The binder covered a mostly helical surface of an SMI1/KNR4 family protein from Treponema, where aromatic and other nonpolar side chains lay among acidic ones. All structures and outcomes here were computed, as a model's predictions of binding, and none was measured.

Target sequence (possibly one domain of the protein): MKRIYIDCIKHFHNRQRPNKILKDTVTSYYIEQGLSLPEGYHELIYDYSKIDINTVDDDMLACMYWDCPILSDEFICYCLPRFLIKVLEDGSDYCLFIRLNEFNFEELSYNDCNILLRLIKEMSVDEELIIENKGN

Starting binder, 66 residues: MSKRELAREIVRKYVAEVPGFSPAEKEILTEQKTKVLVSLKTDDPEKLDAAAKSYFRSREERREAR

The predicted pose of the binder on its target:
């Protein structure tokens, strides 16, 4: 098990579920146009506002992982211990890697920022071979 | 056909059945989920389809349970 994954799991363990479920860029798209948020996003908020990350079943965890492109930075941090365990089990971290690179690091505490950047660095080593193979 | 093109067609098929989104929103959703599907460490069309199917059916089941 990679040490930085273990460190991240311990660091983010047992956080409070945040109120903000969807990331700001998703919701602002609708607000700026004077539009209501789609019912499909209301359904996600309804489902995810009630979970306990420590007890959520594997099917729900997989759904949240698939939704990580639209989840808030806070919600990702809340889920991160379980997401990292899932990545260690099946080895598929590219979706999470892309999402972590979209974080607003300026809004994070020093300690949160530091450990997430270390995690991203470790993930980028794994992804560099994929880019090289697709370079032509 | 590239993996991305294949993944997009698979996702678009399932997104077409999702209620609560406009056509423009379905295109946004399609691109979001295509990126997830491309991230999987397989190029097998059947495995890619099964992964997408599992996600969209799980969402449908939760919707029906409400």
């Amino acid at each position: 098990m990679k040490r930085i994954y273990i460190d991240c799991i311990k660091h983010f363990h047992n956080r409070q579920r945040p109120n903000k479920i969807l990331k700001d860029t998703v919701t602002s798209y609708y607000i700026e146009q004077g539009l209501s948020l789609p019912e499909g996003y209301h359904e996600l908020i309804y489902d995810y506002s009630k979970i306990d990350i420590n007890t959520v079943d594997d099917d729900m965890l997989a759904c949240m992982y698939w939704d990580c492109p639209i989840l808030s930075d806070e919600f990702i941090c809340y889920c991160l211990p379980r997401f990292l365990i899932k990545v260690l089990e099946d080895g598929s971290d590219y979706c999470l890697f892309i999402r972590l690179n979209e974080f607003n690091f300026e809004e994070l505490s020093y300690n949160d920022c530091n450990i997430l950047l270390r995690l991203i660095k470790e993930m980028s080593v794994d992804e560099e071979l994929i880019i090289e193979n697709k370079g032509n | 056909m590239s993996k991305r093109e294949l993944a997009r067609e698979i996702v678009r098929k399932y997104v077409a059945e999702v209620p609560g989104f406009s056509p423009a929103e379905k295109e946004i959703l399609t691109e979001q989920k295509t990126k997830v599907l491309v991230s999987l460490k397989t190029d097998d069309p059947e495995k890619l389809d099964a992964a997408a199917k599992s996600y969209f059916r799980s969402r449908e089941e939760r919707r029906e349970a409400r």

The binder met the target mainly through its second and third helices and the loops flanking them. Each trial was compared with the parent, the best design up to that point.

Trial 1 made Y55L and R59H in the third helix. Y55 had rested on target C63, W66 and D67 and hydrogen-bonded to D67, while R59 had leaned on target L44 and formed a salt bridge with D47. The pair was computed to be strongly unfavorable. The variant could not be placed reliably on the target. Leucine has no hydroxyl and histidine is short and mostly neutral, so either edit may have removed a link to the target's aspartates.

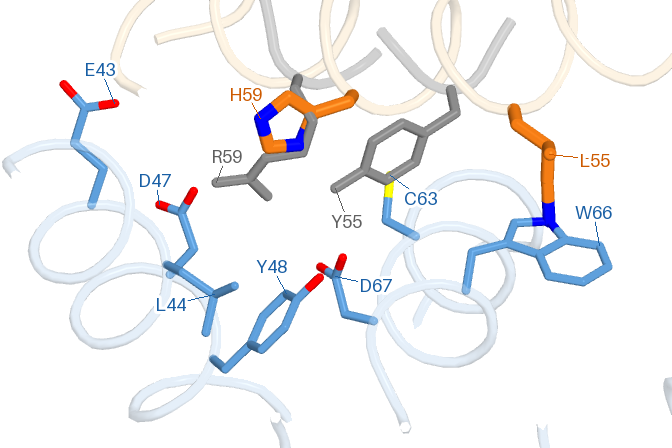
R59H and Y55L near target L44, D47, C63, W66 and D67, with old side chains gray, new ones orange and target residues blue. The close-ups each come from a single predicted structure, whose polar contacts are dashed; the discussion ignores those that don't recur across predictions.

Trial 2 combined I28L, at a second-helix residue that grazed target Y29, with R59L, at the arginine paired with target D47. The result was a poorer predicted binder, with no dependable binding geometry. Leucine cannot form a salt bridge, which made R59L the likelier cause, though it was not tested alone.

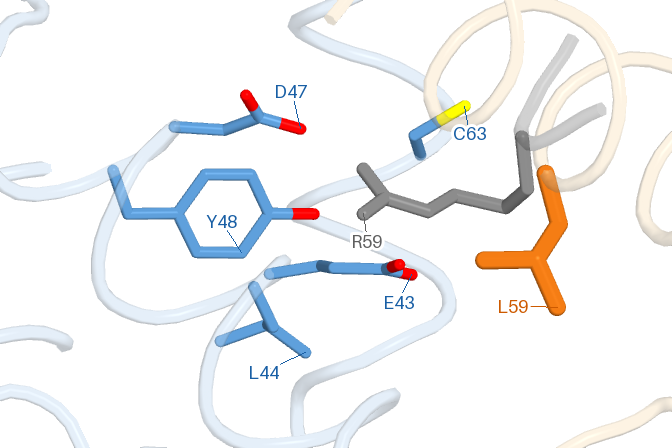
R59L beside target L44, D47 and Y48.

Trial 3 introduced F21I, L40N and R66Q, all outside the helices. F21 had lain against target P38, G40 and Y41, and L40 had only brushed target S92. The terminal R66 had contacted target E43 and Y46, with salt bridges to E43 and D47. The modelled interface deteriorated sharply, and its arrangement became uncertain. Losing a flat ring at one site or a positive charge at another could each have contributed.

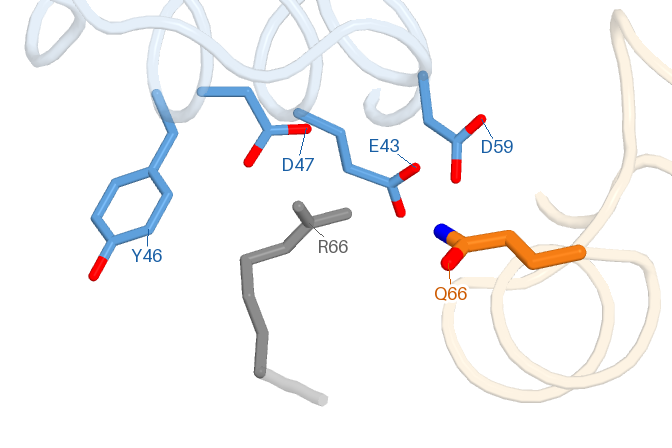
R66Q near target E43, Y46 and D47, with the variant superposed on the parent's pose.

Trial 4 made E25R and L37Y in the second helix. E25 had touched and hydrogen-bonded to target Y30, and L37 had sat against target W66. These edits were expected to hurt binding, and no trustworthy complex emerged. Arginine cannot accept a hydrogen bond as glutamate does, and tyrosine may have been too bulky beside the tryptophan.

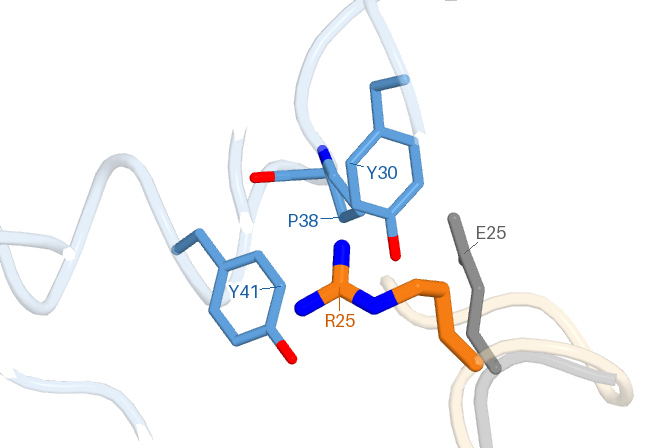
E25R near target Y30, P38 and Y41, with the variant overlaid on the parent's pose.

Trial 5 paired A52D, at a third-helix alanine just reaching target W66, with R66M, at the arginine bridging target E43 and D47. This was predicted to diminish binding greatly. The model settled on no clear placement. Both edits made the binder more negative, plausibly a poor match for so acidic a surface.

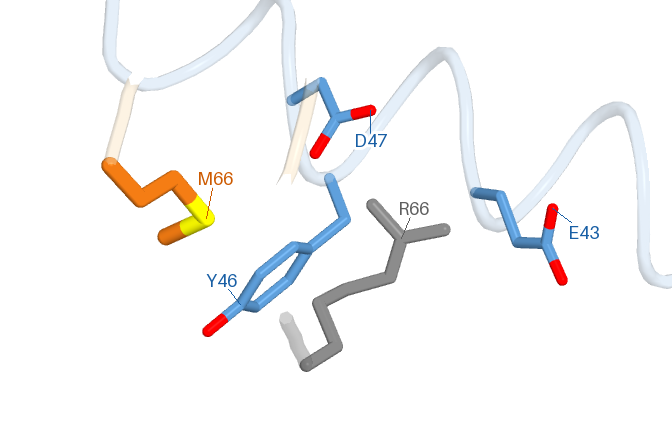
R66M near target E43, Y46 and D47, with the variant set onto the parent's pose.

Trial 6 made E25K, Y55L and R62L. E25 had hydrogen-bonded to target Y30, Y55 had covered target C63, W66 and D67, and R62 had lain on target M60. The variant was a much poorer predicted binder, and its position on the target was unresolved. Sharing Y55L with trial 1, it suggested that the tyrosine mattered, although other edits accompanied it both times.

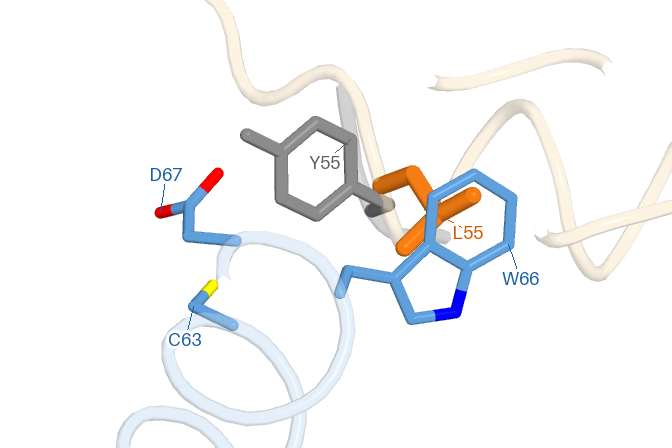
Y55L beside target C63, W66 and D67, with the variant aligned to the parent's pose.

Trial 7 tested K33V alone. In the second helix, K33 had stretched along target W66, hydrogen-bonded to its backbone and formed a salt bridge with D67. The edit was computed to be highly unfavorable, leaving no credible docked structure. A short, uncharged valine presumably could not reproduce the lysine's fit, with its carbon chain on the ring and its amine at the polar groups.

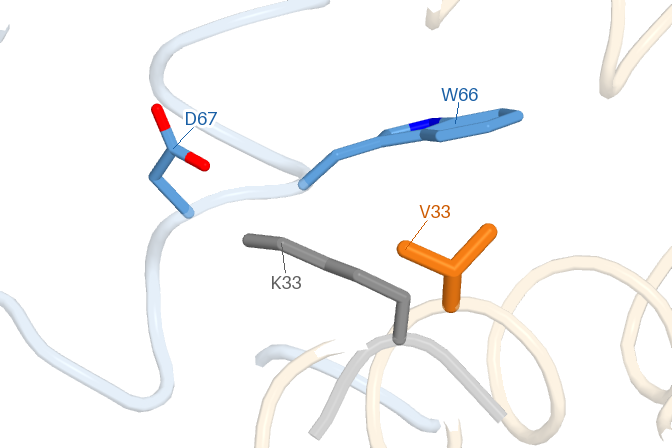
K33V next to target W66 and D67.

Trial 8 made K35D in the second helix and S54N in the third. Neither old residue had held a steady contact with the target. The modelled interface improved, and this variant became the parent. D35 remained clear of the target and N54 lightly touched target D59, while E25 lost its hydrogen bond to target Y30 and R59 left target L44. These contacts did not explain the gain.

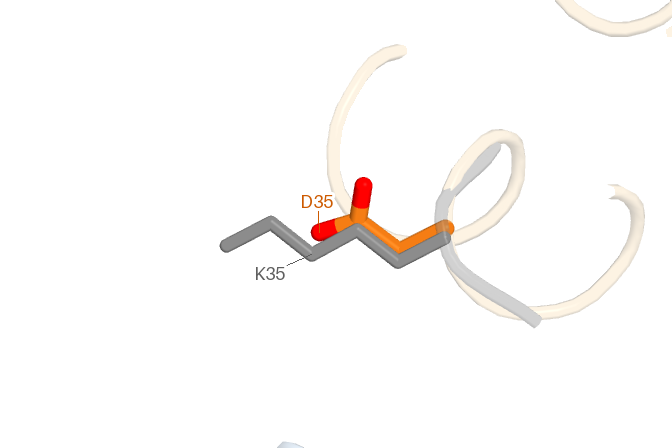
K35D, with no target residue near enough to be drawn.

Trial 9 made K33R, at the lysine engaging target W66 and D67. It was expected to hurt binding severely. Yet arginine kept the packing, the backbone hydrogen bond and the salt bridge. Elsewhere, E25 and S39 gained hydrogen bonds to target Y30 and S92, respectively, while E25, V36 and K41 lost their packing on target P38, P69 and S92. The broader arginine tip may have shifted the binder. Taken with K33V, this suggested that the site favored lysine's particular shape as well as its charge.

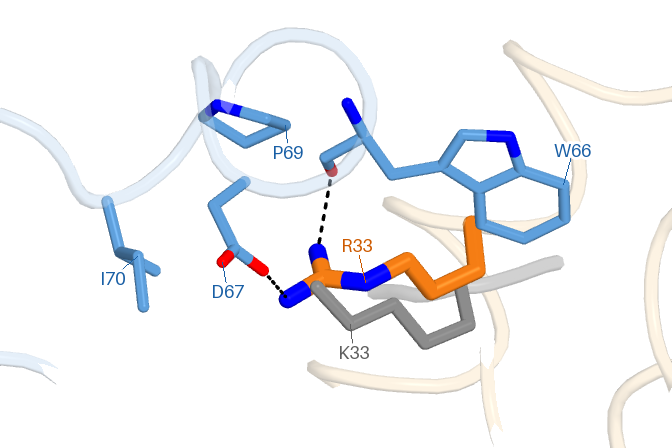
K33R among target W66, D67, P69 and I70.

Trial 10 made V18A in the loop before the second helix, where valine had no persistent target contact. The edit was predicted to boost binding and was carried forward. Alanine also stayed off the target, but Q32 gained a hydrogen bond to target Y41, and K41 let go of target G91. The effect was presumably indirect, perhaps through the way the loop settled.

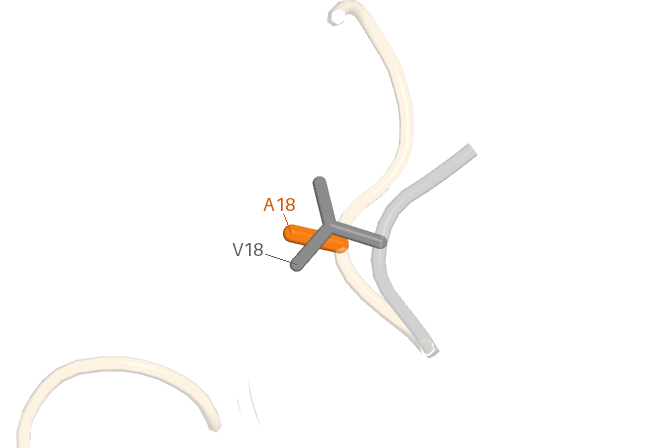
V18A, with no target residue within drawing range.

Trial 11 combined E25L and K33L. In this parent, E25 had rested on target P38, and K33 had retained its hold on target W66 and D67. The variant was a far poorer predicted binder, and the model could not dock it with confidence. Leucine lacks lysine's amine, and the result fitted the earlier sensitivity of position 33, although E25L may have contributed.

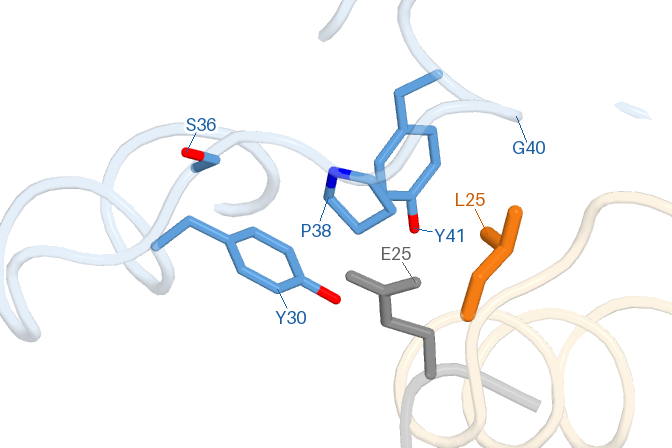
E25L near target Y30, P38 and Y41.

Trial 12 made G20Y and R62K. The backbone of loop residue G20 had hydrogen-bonded to that of target E39 and G40, while R62 had formed a salt bridge with target D47 and touched M60 and C63. The modelled interface deteriorated markedly. Y20 made no steady contact, and its neighbor F21 lost target P38 and Y41. K62 stayed on target M60 but paired with D59 instead of D47. New salt bridges from K41 to target D93 and from R59 to target D47 did not compensate. Glycine probably allowed a close backbone approach that tyrosine prevented, though the edits were not separated.

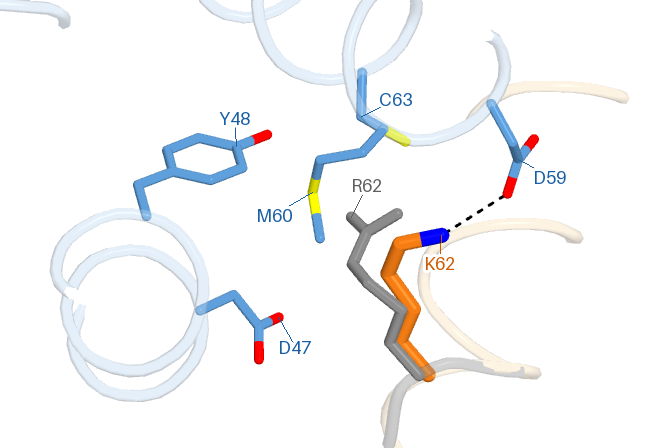
R62K among target D47, D59, M60 and C63.

Trial 13 made K41R and R66F. K41, in the loop after the second helix, had touched target S92 and I130, and R66 had lain on target E43 and Y46 with salt bridges to E43 and D47. Together the edits were predicted to diminish binding substantially. R41 moved to target G91 and hydrogen-bonded to its backbone. F66 kept the packing but lost the salt bridges, and farther away G20 lost its backbone hydrogen bonds. As with glutamine and methionine at position 66, the missing charge was a plausible cause, but never an isolated one.

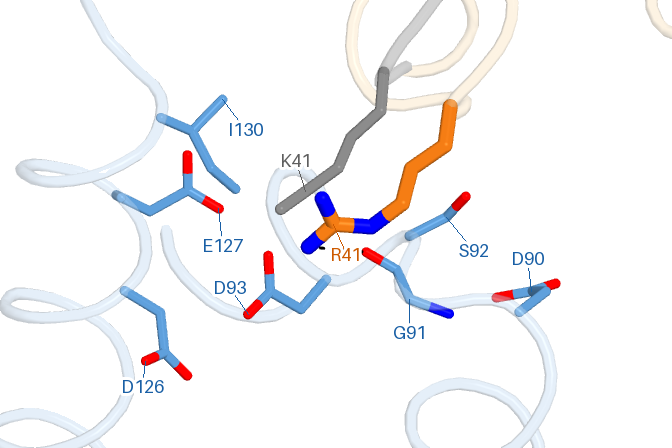
K41R near target G91, S92, D93 and I130.

Trial 14 paired F21M with S58H. F21 had covered target P38, G40 and Y41, while S58, in the third helix, had skimmed target D59 and C63. The combination was computed to be very unfavorable. The binder adopted a different pose, with M21 off the target and H58 against target W66. Methionine may have been a poor substitute for the flat ring, or histidine may have been an awkward fit in the original arrangement.

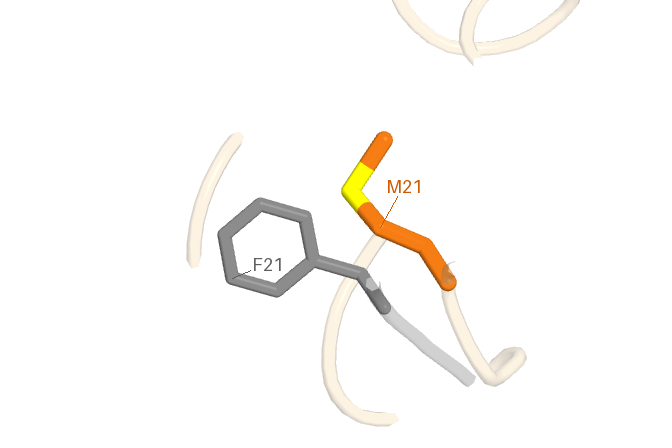
F21M, with the parent laid onto the new pose and no target residue close enough to draw.

Trial 15 made S39K, K47E and S58V. At the end of the second helix, S39 had touched target Y94 and C95 and hydrogen-bonded to their backbone. K47 had no steady contact, and S58 had only just reached target D59 and C63. The variant was a better predicted binder and became the parent. K39 lay across target Y94, C95 and I98 without the hydrogen bonds, V58 nestled against target D59, M60 and C63, and E47 stayed clear. R57 and R59 gained salt bridges to target D59 and D47, respectively, though Q32 lost its bond to target Y41. Fuller nonpolar packing at positions 39 and 58 was a likely benefit, but no single edit could be credited.

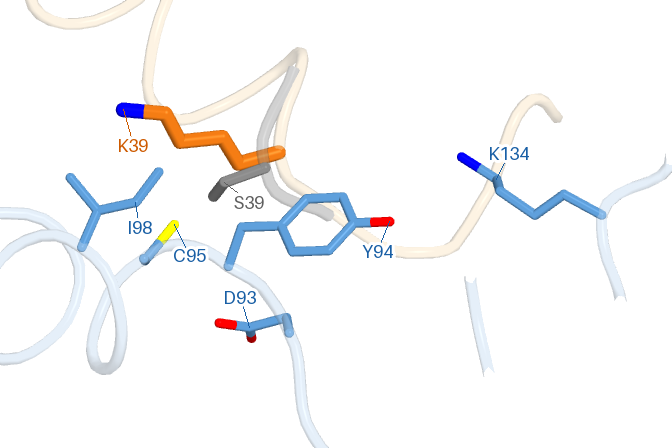
S39K beside target Y94, C95 and I98.

Trial 16 made L37I and K41E. L37 had leaned on target W66, and K41 had touched target S92 and D93 and formed a salt bridge with E127. The edits were expected to hurt binding. I37 still met the tryptophan, whereas E41 lost the salt bridge and placed a negative charge near target D93. Repulsion was the likelier explanation.

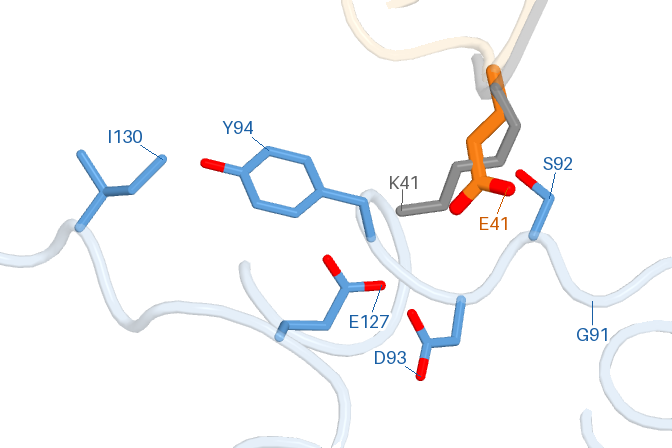
K41E near target S92, D93 and E127.

Trial 17 combined E25D and V58K. E25 had sat on target P38, and V58 on target D59, M60 and C63. Predicted binding was essentially unchanged, and the parent was retained. D25 added packing and a hydrogen bond to target Y30. K58 gave up target M60 but formed a salt bridge with D59, while R57 and R59 lost theirs and R62 gained one to target D47. The gains and losses seemed to cancel.

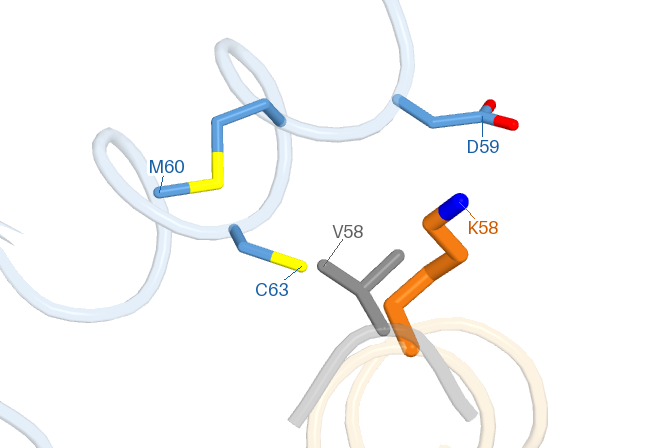
V58K beside target D59, M60 and C63.

The best design was that of trial 15, carrying V18A, K35D, S39K, K47E, S54N and S58V. It was a far better predicted binder than the start, with a confidently modelled interface.

Final binder: MSKRELAREIVRKYVAEAPGFSPAEKEILTEQKTDVLVKLKTDDPEELDAAAKNYFRVREERREAR

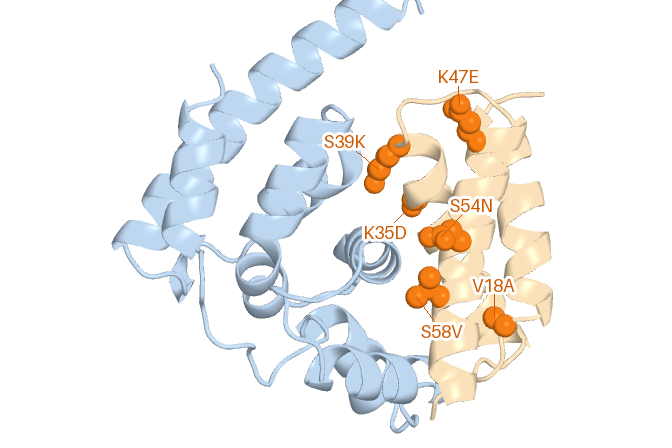
The final complex, with the target pale blue, the binder pale orange and side chains changed from the start as orange spheres.

The predictions favored a binder that surrounded target W66 with K33, V36, L37 and Y55, with lysine and tyrosine also engaging target D67. Lysine at position 33 had the most direct support, since both valine and arginine were heavily penalized on their own. Evidence from combined edits favored G20 and an aromatic F21 against target residues 38 to 41, and arginines at positions 59, 62 and 66 along the acidic helix bearing target E43 and D47. It also favored K41 near target D93 and E127, the long chain of K39 over target Y94, C95 and I98, and valine or lysine at position 58 beside target D59 and C63.

The predicted gains came from edits at the margins of the interface or away from it, with these core residues preserved. The changes to avoid were replacing K33, trading the aromatic rings at positions 21 and 55 for nonaromatic chains, adding bulk at position 20, and removing or reversing positive charges that faced the target's acids. Even exchanges between lysine and arginine could not be assumed safe.